The target was a PIN domain-containing protein. Its binding site lay across helices and adjoining loops, where hydrophobic side chains sat among mostly acidic charges.

Target sequence: MSSKVVLDASALLCLLNDEPGADRVVDVLTRSVIGTANLAEVVSKLRERGLSLDEVREALGGLHLDVRPLSPAQALIIGDLRPSTKALGLSLGDRACLALAIDLQAQMFTTDGPLASADVGITITNVRPLA

The binder was a 124-residue nanobody, starting from: QVQLVESGGGLVQPGGSLRLSCAASGFTFSDHPMNWVRQPPGKGLEWVSAINRSGSFAYYADSVEGRFTIIRDNDKKMVYLQMTSLKTEDTAVYYCARVQNGLPFVPSGWFDPEGQGTQVTVSS

Predicted structure:
Amino acid sequence: MSSKVVLDASALLCLLNDEPGADRVVDVLTRSVIGTANLAEVVSKLRERGLSLDEVREALGGLHLDVRPLSPAQALIIGDLRPSTKALGLSLGDRACLALAIDLQAQMFTTDGPLASADVGITITNVRPLA
Amino acid sequence: QVQLVESGGGLVQPGGSLRLSCAASGFTFSDHPMNWVRQPPGKGLEWVSAINRSGSFAYYADSVEGRFTIIRDNDKKMVYLQMTSLKTEDTAVYYCARVQNGLPFVPSGWFDPEGQGTQVTVSS
């Protein structure tokens, strides 16, 4: 099993917004990985908040993220995940994050409860503290 | 009433070191990410550094990364800026600040300094 931790968009935004659970993301940041599809979701959210693209680059650049492109092999995994995850309502972006974690044999961090409950052969941690 | 009181500035030669302090009162200090910003002579505010609420993550402007360290003490309601390898370009009034409308770790965030600041002058 890889020591890497794959972050979905919600986990990275949790860090960037300093939300409850951010410290858990900080703890793994130097060994974390994010896929380009999930990075695009983060960029989208920051742009919606009014940051210019240059400001988004500054925010993300300071984190020194390990960014991985979506590969053709991962695209097959993403598609293959649809039948078993459809009932959970997982988006294309969610499945892209899962595919990267499966490919790397890495655990995954998220703030999304339904995603964290997926039984897809990897450990998924919801970093949000219990209420 | 919110108060942020900066101190520790002074005159120093290039290559020197200073440690700035910021004493906070009038708000729940541990609920806020904190920042250092500076105003060089004749210029607007420039973001320097940020630290998250717990103190576990710090972020720096490119111009100071590797030379400055931000630290907080939530029990004492203090923020510090340890400055080393100072350059003439670091000459400015330094303020600590809470970010009201921006990301705590984004250089372009909106800053609202509430104290008088502390003058740092780096010259031969």
């Amino acid at each position: 099993m890889s020591s890497k931790v794959v972050l979905d968009a919600s986990a990275l935004l949790c860090l960037l917004n300093d939300e409850p659970g951010a410290d858990r993301v900080v703890d793994v940041l130097t060994r974390s990985v994010i896929g380009t599809a999930n990075l695009a979701e983060v960029v989208s959210k920051l742009r919606e908040r009014g940051l210019s693209l240059d400001e988004v680059r500054e925010a993300l650049g300071g984190l020194h993220l390990d960014v991985r492109p979506l590969s053709p092999a991962q695209a097959l995994i993403i598609g293959d995940l649809r039948p078993s995850t459809k009932a959970l309502g997982l988006s294309l972006g969610d499945r892209a994050c899962l595919a990267l974690a499966i490919d790397l044999q890495a655990q995954m961090f998220t703030t999304d409860g339904p995603l964290a409950s997926a039984d897809v052969g990897i450990t998924i941690t919801n970093v949000r503290p219990l209420a | 009433q919110v108060q942020l009181v900066e101190s520790g500035g002074g005159l120093v030669q290039p290559g020197g070191s200073l440690r700035l302090s910021c004493a906070a009162s009038g708000f729940t200090f541990s609920d806020h990410p904190m920042n250092w910003v500076r105003q060089p002579p004749g210029k607007g505010l420039e973001w320097v550094s940020a630290i998250n609420r717990s103190g576990s993550f710090a972020y720096y402007a490119d111009s100071v990364e590797g030379r400055f360290t931000i630290i907080r003490d939530n029990d004492k309601k203090m923020v510090y800026l340890q400055m080393t390898s100072l350059k003439t370009e670091d000459t400015a009034v330094y303020y600590c600040a809470r970010v009201q409308n921006g990301l705590p770790f984004v250089p372009s965030g909106w800053f609202d300094p509430e104290g008088q600041g502390t003058q740092v002058t780096v010259s031969s």

All structures were modelled, and every effect on binding was a computational judgement of the predicted interface rather than a measurement. Numbering is sequential along each chain, not by an antibody scheme.

Initially, binder Arg53 formed a salt bridge and hydrogen bonds with target Asp18, while binder Phe57 rested against target Val26, Leu29 and Leu63. Each trial edited the best design so far, called the reference.

In the first trial, the Phe57Ile+Gly102Glu variant was predicted to bind less tightly than the reference. No reliable pose emerged. Isoleucine may have filled the hydrophobic patch poorly, although replacing Gly102, which had grazed target Arg49, could also have mattered.

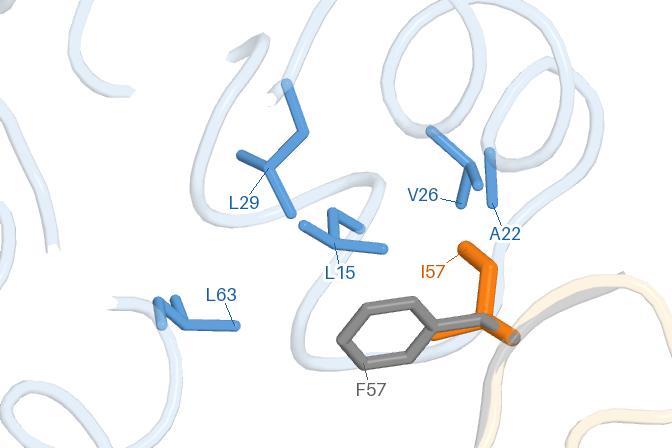
Phe57Ile overlaid on the reference pose, with the old side chain gray, the new one orange, and target residues including Val26, Leu29 and Leu63 blue. The close-ups each come from a single predicted structure, whose polar contacts are dashed; a bond that most other predictions lack is treated as absent in the text.

Relative to the reference, Val106Ala+Ser108Met made an equivalent binder in the prediction and was not kept. Position 106 lost a marginal contact with target Leu51, while position 108 exchanged a hydrogen bond to target Glu55 for packing against Glu55 and Ala59, perhaps an even trade.

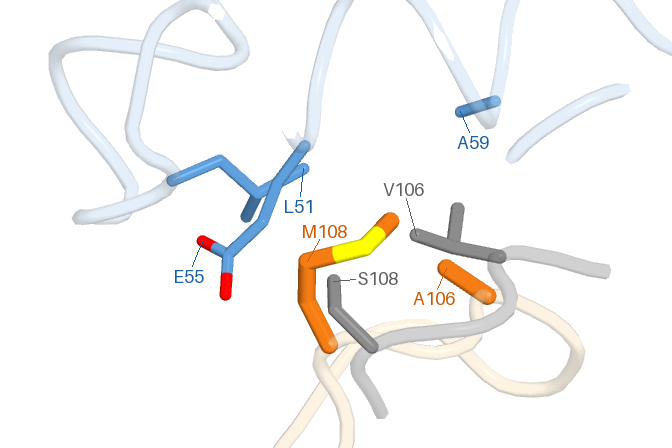
Val106Ala+Ser108Met beside target Leu51, Glu55 and Ala59.

Arg53Lys+Ser108Val yielded a looser predicted binder, which could not be placed with confidence. Lysine keeps the charge but may not reproduce arginine's hydrogen bonding at target Asp18, and valine lacks the hydroxyl that had reached target Glu55.

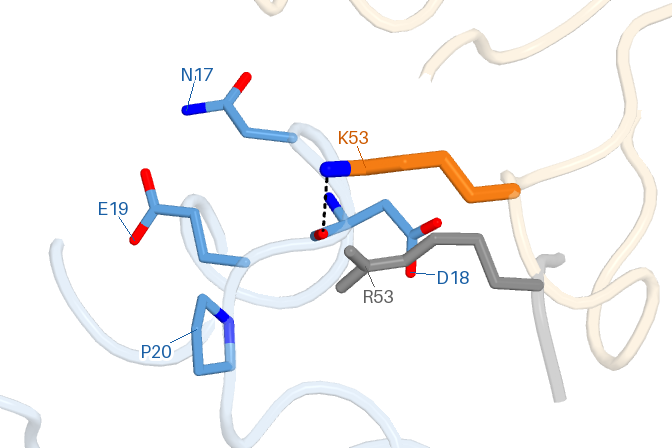
Arg53Lys beside target Asn17, Asp18, Glu19 and Pro20.

Phe57Pro alone was computed to reduce binding. The pose was uncertain, but proline probably could not cover target Val26, Leu29 and Leu63 as the aromatic ring had, and may have distorted the backbone.

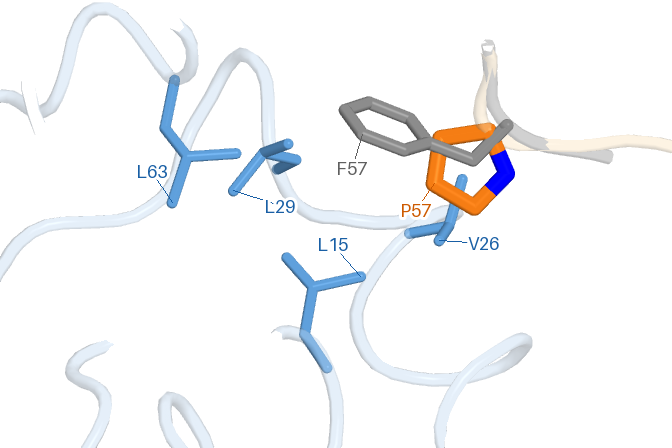
Phe57Pro overlaid on the reference pose near target Val26, Leu29 and Leu63.

The Phe57Asp+Pro107Thr variant was also expected to bind less tightly, and gave no dependable pose. Pro107 had only brushed target Glu58, so a charge in the hydrophobic patch seemed the likelier cause, though the edits were not separated.

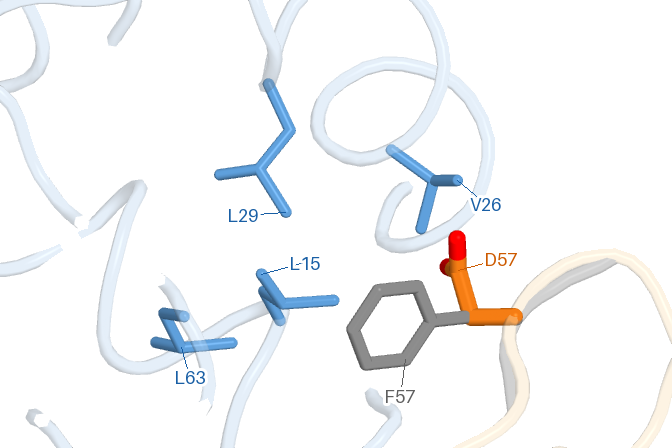
Phe57Asp overlaid on the reference pose near target Val26, Leu29 and Leu63.

Compared with the reference, Asn52Asp+Phe105Trp made a poorer predicted binder, with its placement unresolved. Asn52 had lain near target Asp18 and Asp23, which might repel another carboxylate. Phe105 had lightly touched target Leu16, where tryptophan might not fit.

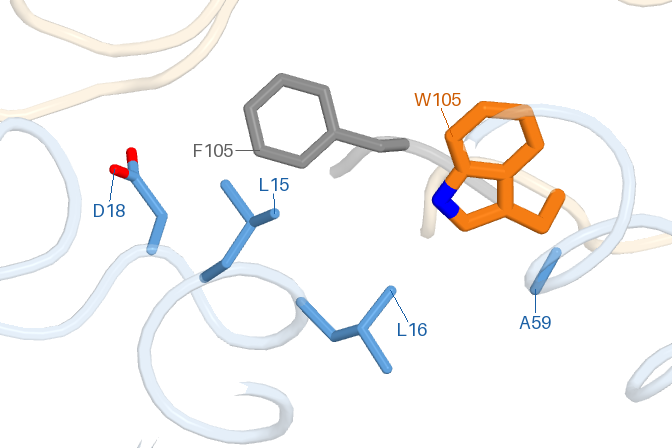
Phe105Trp overlaid on the reference pose near target Leu15, Leu16 and Ala59.

Asn52Pro+Leu103Gln yielded looser computed binding and no trustworthy pose. Proline may have strained the loop facing target Asp18 and Asp23, while polar glutamine may have weakened the packing Leu103 had provided against target Arg49.

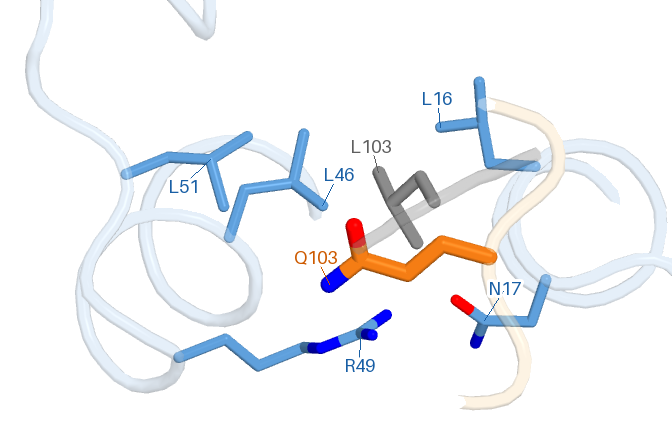
Leu103Gln overlaid on the reference pose near target Leu46, Arg49 and Leu51.

Asn52Arg+Tyr59Ile boosted predicted binding and became the reference. Where asparagine had scarcely reached, Arg52 formed salt bridges with target Asp18 and Asp23 and lay against Val26, plausibly complementing this acidic patch. Position 59 shifted from target Leu63 to Gly62, and binder Ser56 lost its hydrogen bond to target Asp23. Neither edit could be credited alone.

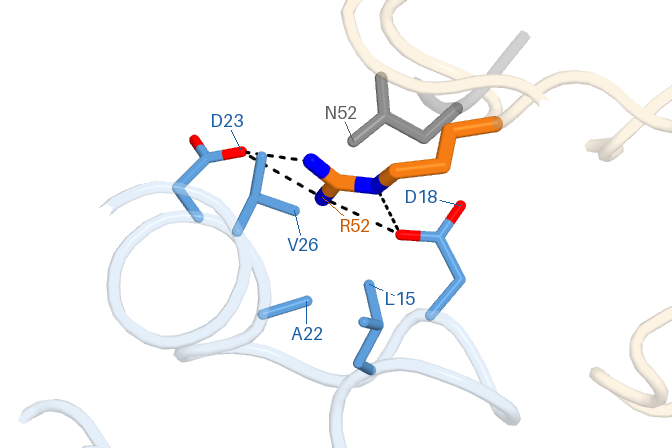
Asn52Arg beside target Asp18, Asp23 and Val26.

The Pro104Leu variant was predicted to bind far more tightly than the reference and was carried forward. Proline had rested against target Leu16, whereas leucine formed a backbone-to-backbone hydrogen bond with it. Removing proline frees an amide hydrogen and relaxes the backbone, either of which may have permitted this pairing.

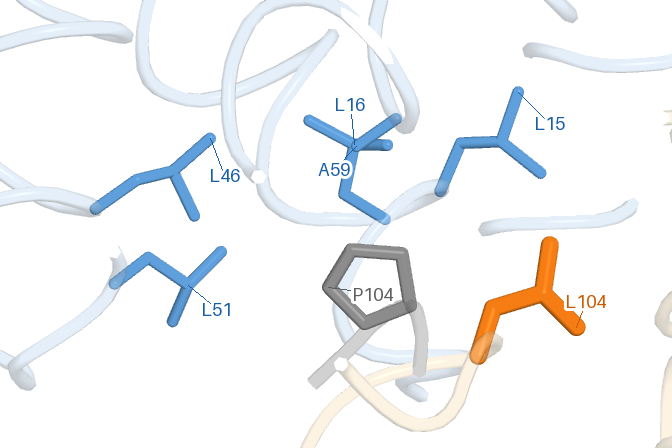
Pro104Leu beside target Leu15, Leu16 and Leu51.

Relative to this reference, Arg53Tyr+Ser108Arg made a poorer modelled binder. Tyr53 retained packing and its backbone hydrogen bond to target Asp18, but lost the salt bridge and the bond to that residue's backbone. This may have outweighed gains at position 108, where a now marginal serine contact gave way to packing and a backbone hydrogen bond with target Glu55, plus a salt bridge to Glu58.

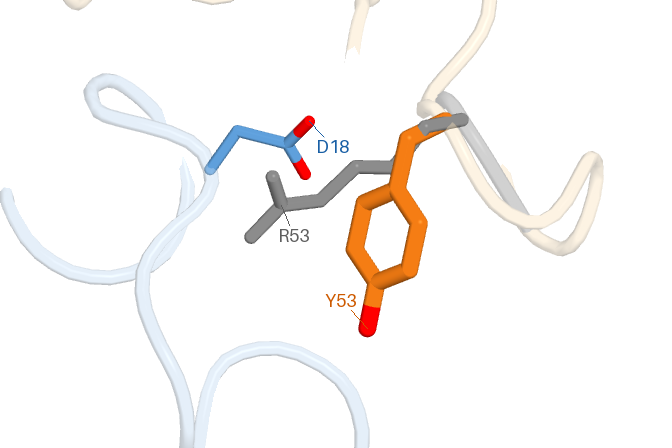
Arg53Tyr beside target Asp18.

Leu103Phe+Leu104Trp yielded a far looser predicted binder. Phe103 added target Leu16, Leu46 and Leu51 to the existing Arg49 contact, but Trp104 lost the backbone pairing with Leu16, bonding instead to the backbone of target Leu15. Binder Arg52 and Arg53 each lost part of their hold on target Asp18, suggesting that the bulky rings displaced neighbouring contacts.

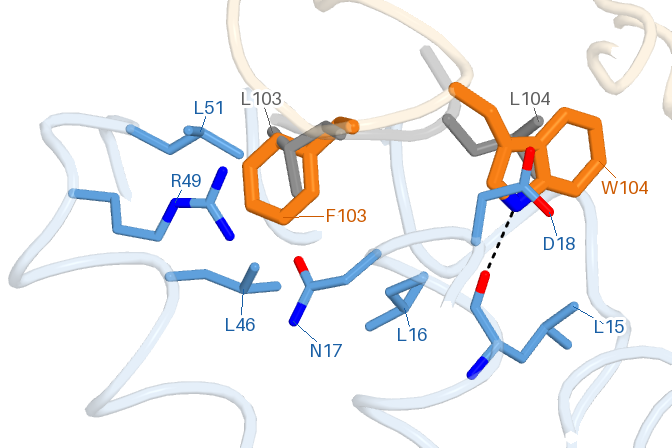
Leu103Phe+Leu104Trp beside target Leu15, Leu16, Leu46, Arg49 and Leu51.

Arg52Asp sharply reduced computed binding. The salt bridges to target Asp18 and Asp23 disappeared, and the new carboxylate sat close to Asp18, probably turning attraction into repulsion.

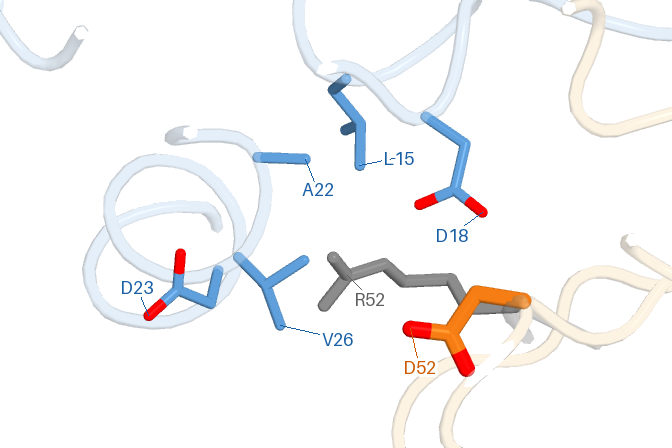
Arg52Asp beside target Asp18, Ala22 and Asp23.

The Pro107Ile+Ser108Lys variant was expected to bind more tightly and became the reference. Proline had contacted target Leu51 and Glu55, whereas Ile107 lay against Gly50 and Leu51. Lys108 replaced serine's glancing contact with packing and a backbone hydrogen bond to Glu55, and binder Phe105 gained contact with target Leu16. No new salt bridge appeared, so the pair may have helped mainly through fit.

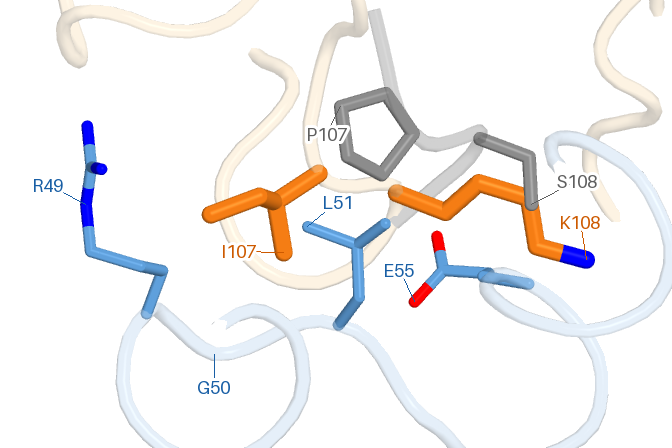
Pro107Ile+Ser108Lys beside target Gly50, Leu51 and Glu55.

Against that reference, Arg52Ile+Trp110Gln made an equivalent predicted binder and was not retained. Ile52 still touched target Asp18 but lost the salt bridges, while binder Ser54 and Ser56 gained hydrogen bonds to target Asp23, possibly compensating. Position 110 had no persistent target contact before or after.

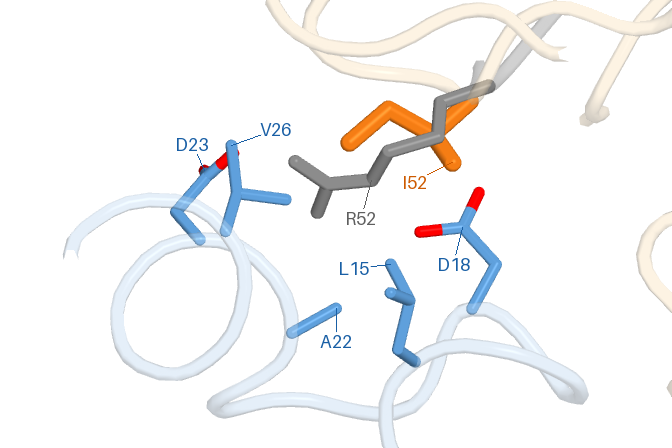
Arg52Ile beside target Asp18, Ala22 and Asp23.

Arg52Lys+Phe105Met reduced modelled binding. Lys52 preserved the salt bridges but lost contact with target Ala22, and Met105 kept target Ala59 but lost Leu16. Diminished packing at either position could have been responsible.

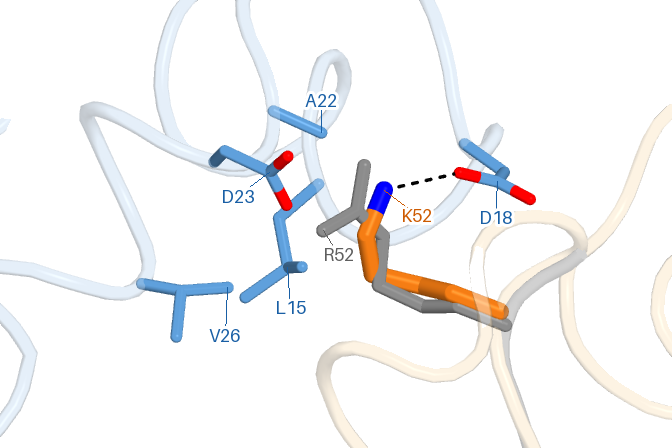
Arg52Lys beside target Asp18, Ala22 and Asp23.

The best design overall therefore carried Asn52Arg+Tyr59Ile+Pro104Leu+Pro107Ile+Ser108Lys. It had a confidently modelled interface and was predicted to bind far better than the starting nanobody.

Final sequence: QVQLVESGGGLVQPGGSLRLSCAASGFTFSDHPMNWVRQPPGKGLEWVSAIRRSGSFAIYADSVEGRFTIIRDNDKKMVYLQMTSLKTEDTAVYYCARVQNGLLFVIKGWFDPEGQGTQVTVSS

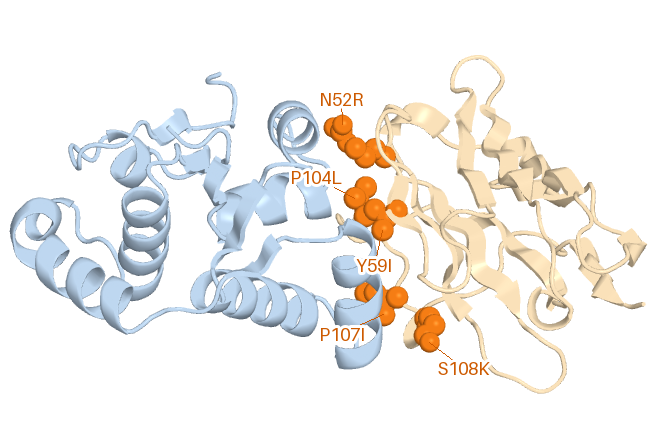
The final complex, with the target pale blue, the binder pale orange, and side chains differing from the start as orange spheres.

Taken together, the predictions favoured a binder that met target Asp18 with Arg53 and covered target Leu15, Val26, Leu29 and Leu63 with Phe57, flanked by Ile59. Every variant replacing Arg53 or Phe57 fared worse, although only Phe57Pro was tested alone. Arginine at binder position 52 suited target Asp18 and Asp23, but its charge appeared dispensable, since an isoleucine variant did about as well.

The clearest single predicted gain came from leucine at binder position 104, whose backbone paired with target Leu16. Around it, the favoured loop set hydrophobic Leu103, Phe105 and Ile107 against target Arg49, Leu16 and Leu51 respectively, with Lys108 on target Glu55. The predictions argued against an acidic residue at position 52, proline at 57 or 104, and large aromatic rings at 103 and 104 together.